The target is translation initiation factor IF-3 from Candidatus Azambacteria: MLPRPRLNNQIRVPQVRLIDETGTSVGIVDIKTALEMAYEKKLDLVEISPKAVPPVARIIDFGKFQYQQEKQLRKQKTKHKAAGLKLIKISLGIAENDAMIKIKKLVEFLESGHKVKVDMFLRGRERANKDFAEEKFKKFLLMIAVPYKTEQSLKKLPTGFNVVLSR

The starting design is a 74-residue helical minibinder: DKDVFEQMREALREAESASEVLEAFREIIDENEEFSLWDQLFIDSLEAVAETESDEEAARRFLAAFIDDMEDRQ

Predicted structure:
């Protein structure tokens, strides 16, 4: 089992590339400055990438994050959690060939009687042009050449789009 | 099938830019439901760093280190 990430004073390097609590890269700072920034926010400094030069560290609530991770892992271990719902993920920049592969999987799931969640996750700068991304998402759905029902209409999230389909 | 870390290393070798590598990493992670919230946090963090790094070679070094860090946590 690999060690847990180094936290706070366990981080023994002179400088880190710091990502603040909002997810914004602050740049390279002294470890003292990074620790002070985490302390001011009542959060933790977590070493994300120790092999980077300088190491990458991020300010987060580690206890909350670890709790959420444990919760996710328990859900993943129950096989019936995903029994009725299959997931198809696409990116904004998906190539046509890869899109066709995903469409084939989607159709197989629908014909087998599964519900299918189609999920587009938008990366940082992609979120700035959601109208374009929504158009691309809808064009992907048009590639589905079999009849289907929409169990959940298109849901717009800060991080992207999803829809749930069925036969 | 190639393991997921070899797929990432191949993307790093073949892509012409750090942006292309990041896109490939995201797709590889998204297609593998066994990746944890830690892996999502790490790729989000990597994107934040790469977006602020103007030196293409430095950005690619961050991406290479990222693969090794993910593999070591498995």
């Amino acid at each position: 089992m690999l060690p847990r990430p180094r936290l706070n004073n366990q981080i023994r390097v002179p400088q880190v590339r710091l990502i603040d609590e909002t997810g914004t890269s602050v740049g390279i700072v002294d470890i003292k400055t990074a620790l002070e920034m985490a302390y001011e926010k009542k959060l933790d400094l977590v070493e994300i990438s120790p092999k980077a030069v300088p190491p990458v560290a991020r300010i987060i609530d580690f206890g909350k994050f670890q709790y959420q991770q444990e919760k996710q892992l328990r859900k993943q271990k129950t096989k019936h959690k995903a029994a009725g719902l299959k997931l198809i993920k696409i990116s904004l920049g998906i190539a046509e060939n890869d899109a066709m592969i995903k469409i084939k999987k989607l159709v197989e799931f629908l014909e087998s009687g599964h519900k299918v969640k189609v999920d587009m996750f938008l990366r940082g700068r992609e979120r700035a042009n959601k109208d374009f991304a929504e158009e691309k998402f809808k064009k992907f759905l048009l590639m589905i050449a079999v009849p289907y029902k929409t169990e959940q209409s298109l849901k717009k999230l800060p991080t992207g789009f999803n829809v749930v389909l069925s036969r | 099938d190639k393991d997921v870390f070899e797929q990432m290393r191949e993307a790093l070798r073949e892509a012409e830019s750090a942006s292309e590598v990041l896109e490939a990493f995201r797709e590889i992670i998204d297609e593998n439901e066994e990746f944890s919230l830690w892996d999502q946090l790490f790729i989000d963090s990597l994107e934040a760093v790469a977006e602020t790094e103007s030196d293409e070679e430095a950005a690619r070094r961050f991406l290479a280190a990222f693969i090794d860090d993910m593999e070591d946590r498995q």

The site centres on a hydrophobic patch where the target's strands, carrying I19, I48, V56 and the charged R58, meet a helix bearing F65. Binder helix 3 lies across this patch, helix 4 runs beside target S49 to A52, and helix 2 reaches toward target K89. All structures and binding effects here come from computation, not measurement.

Trial 1 puts E23D, E27M, L41E and E53R in the binder, likely making it poorer than the starting design. No reliable pose emerges. Binder L41 had packed against target I48, R58 and F65, and binder E53 had paired with target R17. A carboxylate in that patch and an arginine facing an arginine are both plausible liabilities.

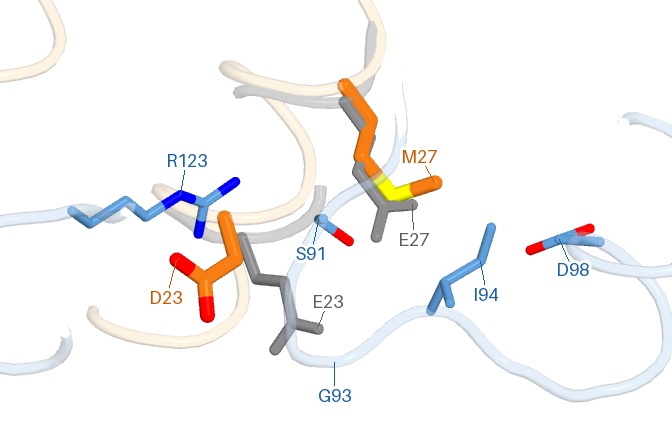
E27M and E23D on the earlier pose near target D98 and R123, with old side chains gray, new ones orange and target residues blue. Dashes in these pictures mark polar contacts in a single prediction; some don't hold up in repeat predictions, and the text doesn't count them.

Against the starting design, trial 2's L37S, L41E, D68V and D69W likely lose on binding. The binder cannot be placed with confidence. The changes remove leucines that cover target F65, along with the aspartate that hydrogen-bonds to target S49 and the K51 backbone, so several losses may add up.

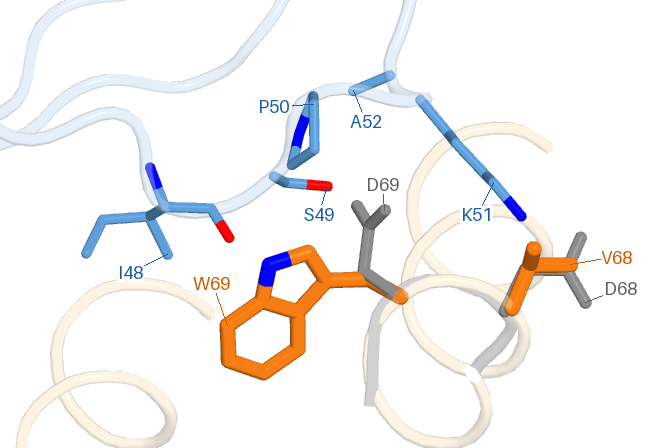
D69W and D68V on the earlier pose, beside target S49, P50 and K51.

Owing to F42Q in trial 3, the complex is predicted to strengthen. The phenylalanine simply rested on target I48; glutamine keeps that packing and hydrogen-bonds to its backbone, probably satisfying a polar group that a ring cannot. The pose also shifts, bringing binder Q7 and E14 to target F121 and G124 while loosening binder D69. This becomes the current lead.

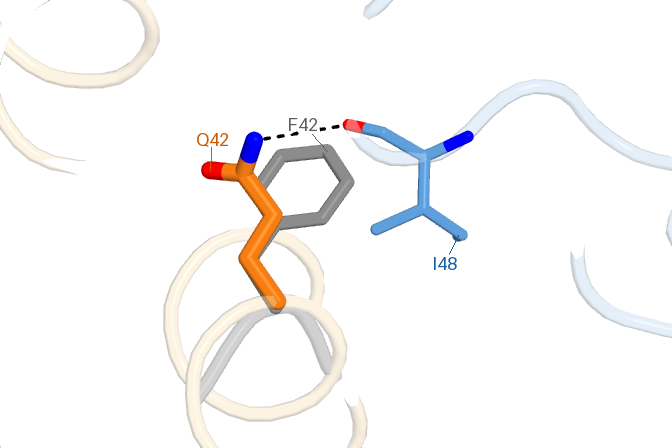
F42Q beside target I48, with the old binder laid onto the new pose.

Trial 4 brings E31L, E33M, L41F and D68E, likely giving a poorer binder than the current lead. Binder F41 keeps the leucine's partners and adds target I60. Binder positions 31 and 33 trade salt bridges with target K155 and K79 for packing on L87 and L85. That exchange may be costly, even though binder E27 picks up salt bridges of its own.

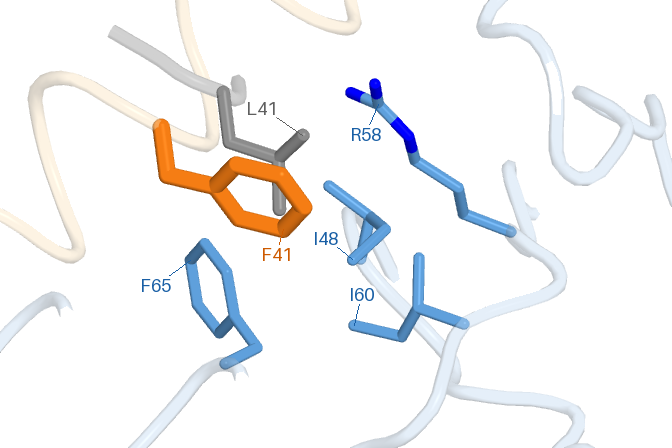
L41F among target I48, R58, I60 and F65.

Against the current lead, F25L and F66L in trial 5 likely win on binding, and both are carried forward. Neither phenylalanine held a steady target contact, and the new L66 only grazes target S49. Elsewhere, binder D69 regains its hold on target S49 and the K51 backbone, and binder E31 pairs with target K117. The smaller side chains may let the helices settle differently.

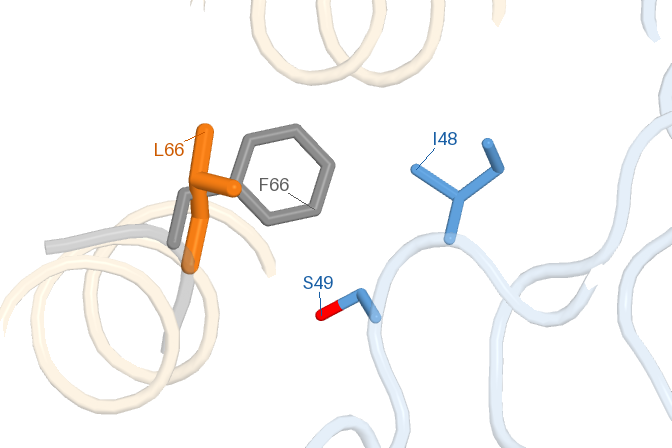
F66L near target I48 and S49.

With L41G alone in trial 6, the complex is expected to weaken greatly, and no dependable pose remains. Glycine has no side chain to lay against target I48, R58 and F65, and it also tends to destabilize helices. Either effect could explain why the leucine matters.

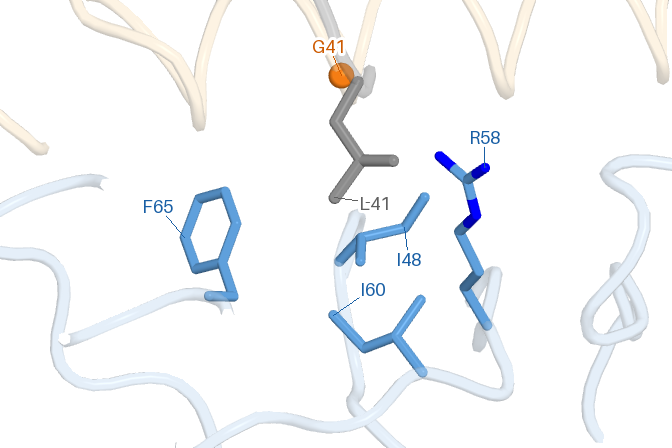
L41G facing target I48, R58, I60 and F65.

Trial 7 combines N32F, L37S, S45K and V49W, likely a far poorer binder than the current lead. Its placement is uncertain, but the old contacts suggest reasons. Serine cannot match binder L37's packing along the target helix, lysine would face target R58, and tryptophan may crowd the spot that binder V49 fills among target R17, I19 and V56.

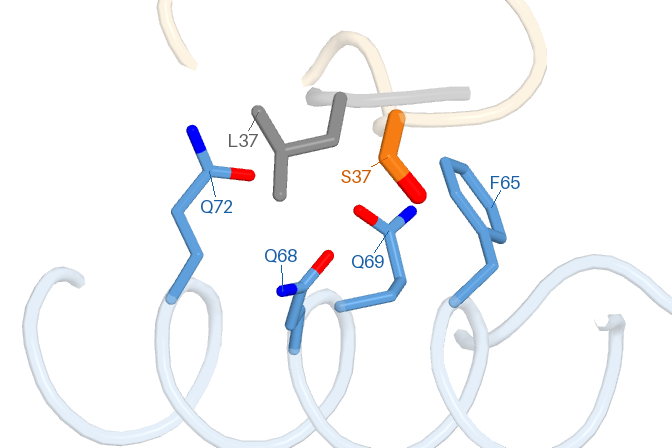
L37S on the earlier pose, against target F65, Q68, Q69 and Q72.

Against the current lead, trial 8's E10P and L41Y likely lose heavily on binding, leaving no trustworthy pose. Proline removes the glutamate that by now pairs with target R123 and may disrupt binder helix 1. Tyrosine brings bulk and a hydroxyl to the leucine's hydrophobic seat.

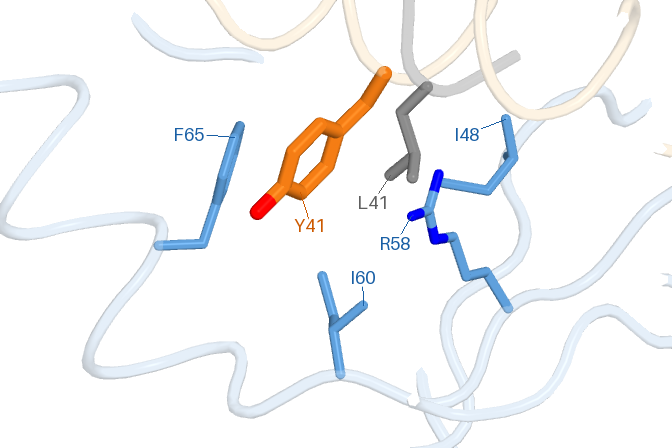
L41Y beside target I48, R58, I60 and F65.

Owing to E10N and S45D in trial 9, the modelled complex weakens sharply. Binder D45 does turn the serine's hydrogen bond with target R58 into a salt bridge. However, binder N10 lets go of target R123, the pose shifts, and binder V49 leaves target I19. An attractive new charge pair evidently need not make up for losses elsewhere.

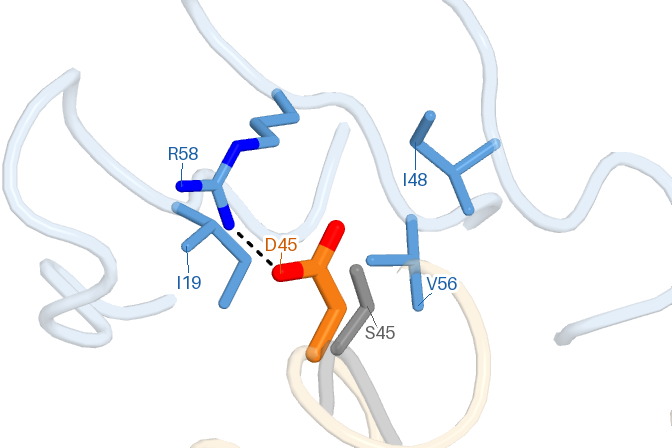
S45D near target I19 and R58, with the old binder laid onto the new pose.

Trial 10 makes E14Q, E31S, L41Y and V49L, and the result is likely a much poorer binder than the current lead. Locally it looks reasonable: binder Q14 reaches target R127, S31 hydrogen-bonds to target K117, Y41 adds target I60, and L49 keeps the valine's partners. Yet binder E53 loses its salt bridge with target R17, and binder F62 comes off target A52 and V56. The larger residues on helix 3 may prop that end of the interface open.

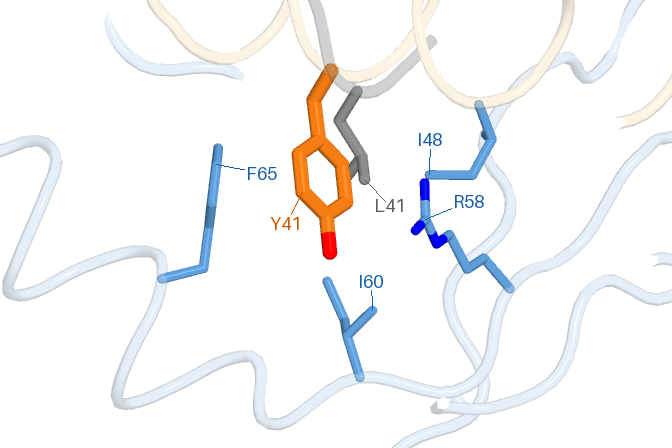
L41Y with target I48, R58, I60 and F65 around it.

Set against the current lead, E16P and L46V in trial 11 likely come out ahead on binding, and both are kept. Binder position 16 has no steady target contact before or after, and V46 merely brushes target S49, where leucine also brushed I48. The contacts do not explain the gain, though proline might stiffen its loop.

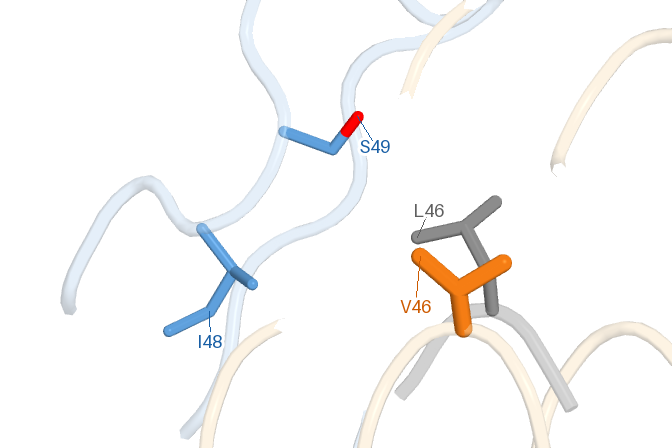
L46V near target I48 and S49.

With E23Q, S45E, F62Y and L66Q in trial 12, the complex is predicted to weaken severely. No convincing pose is found. Glutamate may be too long for the serine's place beside target I48 and R58, and tyrosine adds a hydroxyl where binder F62 lay on target R17, A52 and V56. Glutamine at 66 could also disturb the binder's own packing.

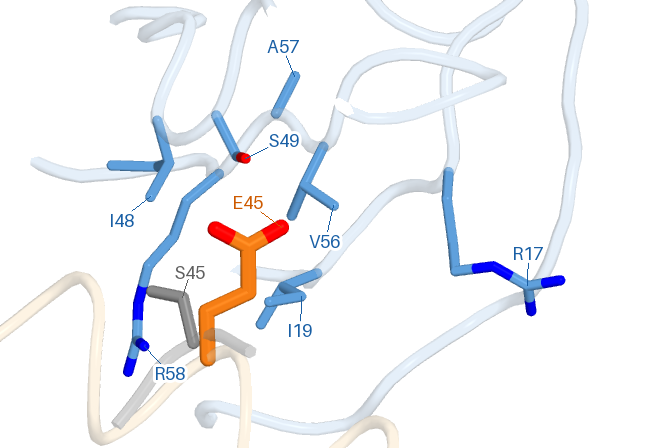
S45E on the earlier pose, among target I19, I48, V56 and R58.

Trial 13 introduces D1S, S45T, T52A and A58V, likely giving a better binder than the current lead, and all are carried forward. Binder T45 keeps the hydrogen bond to target R58 and the contact with I48, and now also packs against I19 and R58. Binder A48 gains target I19 too. The other changed positions have little or no target contact, so threonine's extra methyl is an appealing explanation, though it is never tested alone.

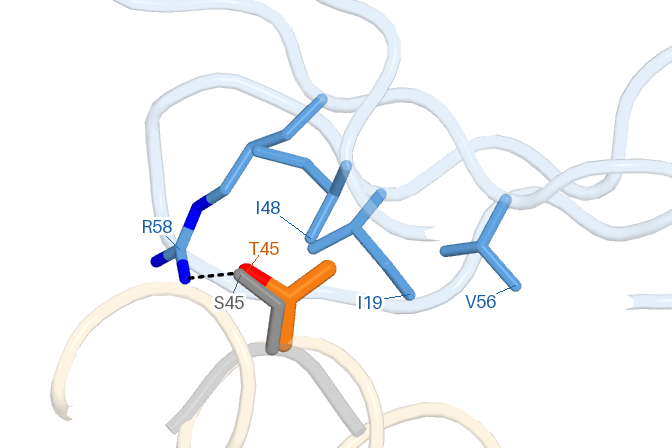
S45T among target I19, I48, V56 and R58.

Against the current lead, E23P in trial 14 likely loses on binding. Neither residue makes a lasting target contact, so the cause is probably within the binder. Position 23 lies in helix 2, where proline would remove a backbone hydrogen bond and could distort the helix.

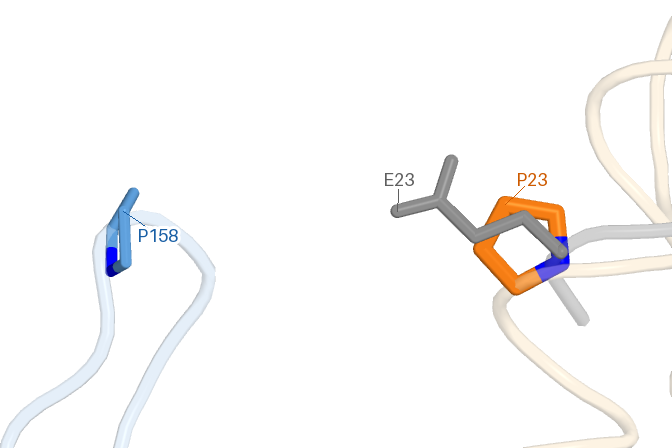
E23P near target P158.

Owing to E31S, E33P, A50V and R73Q in trial 15, the complex is expected to strengthen, and this becomes the current lead. Binder position 31 gives up salt bridges with target K117 and K155, instead packing against L87 and K117 and hydrogen-bonding to the latter. Binder P33, in a loop, drops the glutamate's contact with target H80, while binder V50 and Q73 hold no steady contacts. No clear cause stands out, and E31S also appeared in the unfavorable trial 10.

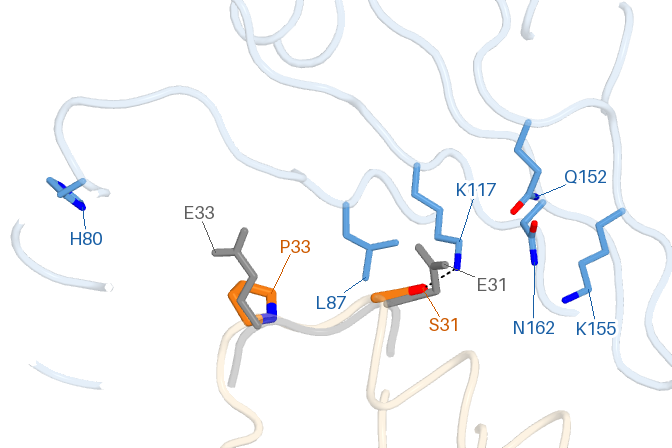
E31S and E33P near target H80, L87, K117 and K155.

Trial 16 puts Q7W, T45V, A65E and D69M in the binder, likely leaving it poorer than the current lead. Binder W7 gains packing on target K89, but E65 loses target A52. Valine resembles threonine in shape yet cannot hydrogen-bond to target R58, and methionine forfeits the hydrogen bonds to target S49 and the K51 backbone. These polar anchors probably matter more than added hydrophobic surface.

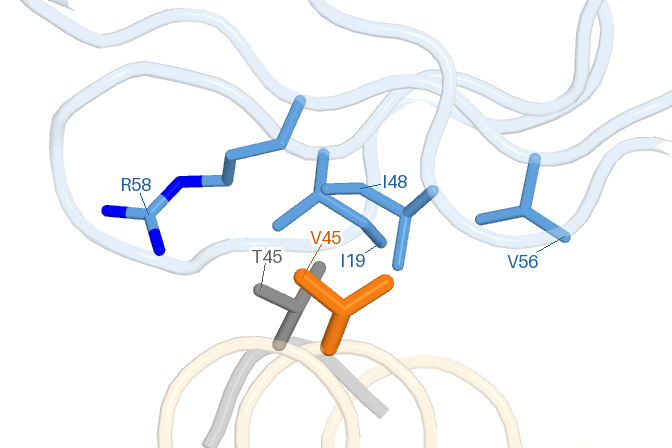
T45V among target I19, I48, V56 and R58.

The best design overall is that of trial 15, predicted to bind far better than the start: SKDVFEQMREALREAPSASEVLEALREIIDSNPEFSLWDQLQIDTVEAVVEAESDEEVARRFLAALIDDMEDQQ

It carries D1S, E16P, F25L, E31S, E33P, F42Q, S45T, L46V, A50V, T52A, A58V, F66L and R73Q.

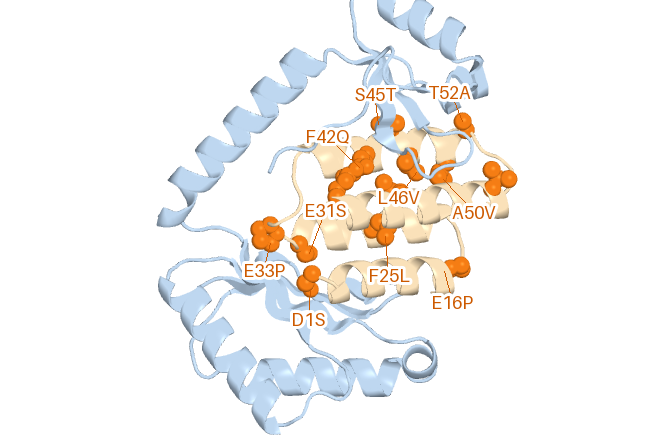
The whole final complex, with the target pale blue, the binder pale orange and side chains that differ from the start as orange spheres.

For this target, the predictions favor a closely fitted hydrophobic face on binder helix 3: L37 and W38 against target F65, L41 between target I48 and F65, and V49, supported by binder F62 from helix 4, over target R17 and V56. They favor precise hydrogen bonds alongside it, from binder Q42 to the target I48 backbone, from a small hydroxyl residue at 45 to target R58, and from binder D69 to target S49 and K51. At the rim, acidic binder residues E14, E27, E53 and D72 suit target R127, K117, R17 and K51, respectively.

The predictions disfavor glycine at binder position 41 and proline within helices, although loop prolines appear in improved designs. They also lean against acidic or aromatic residues at 41, charges at 45, serine at 37 and extra bulk at 49, with the caution that each of these was tried only alongside other changes.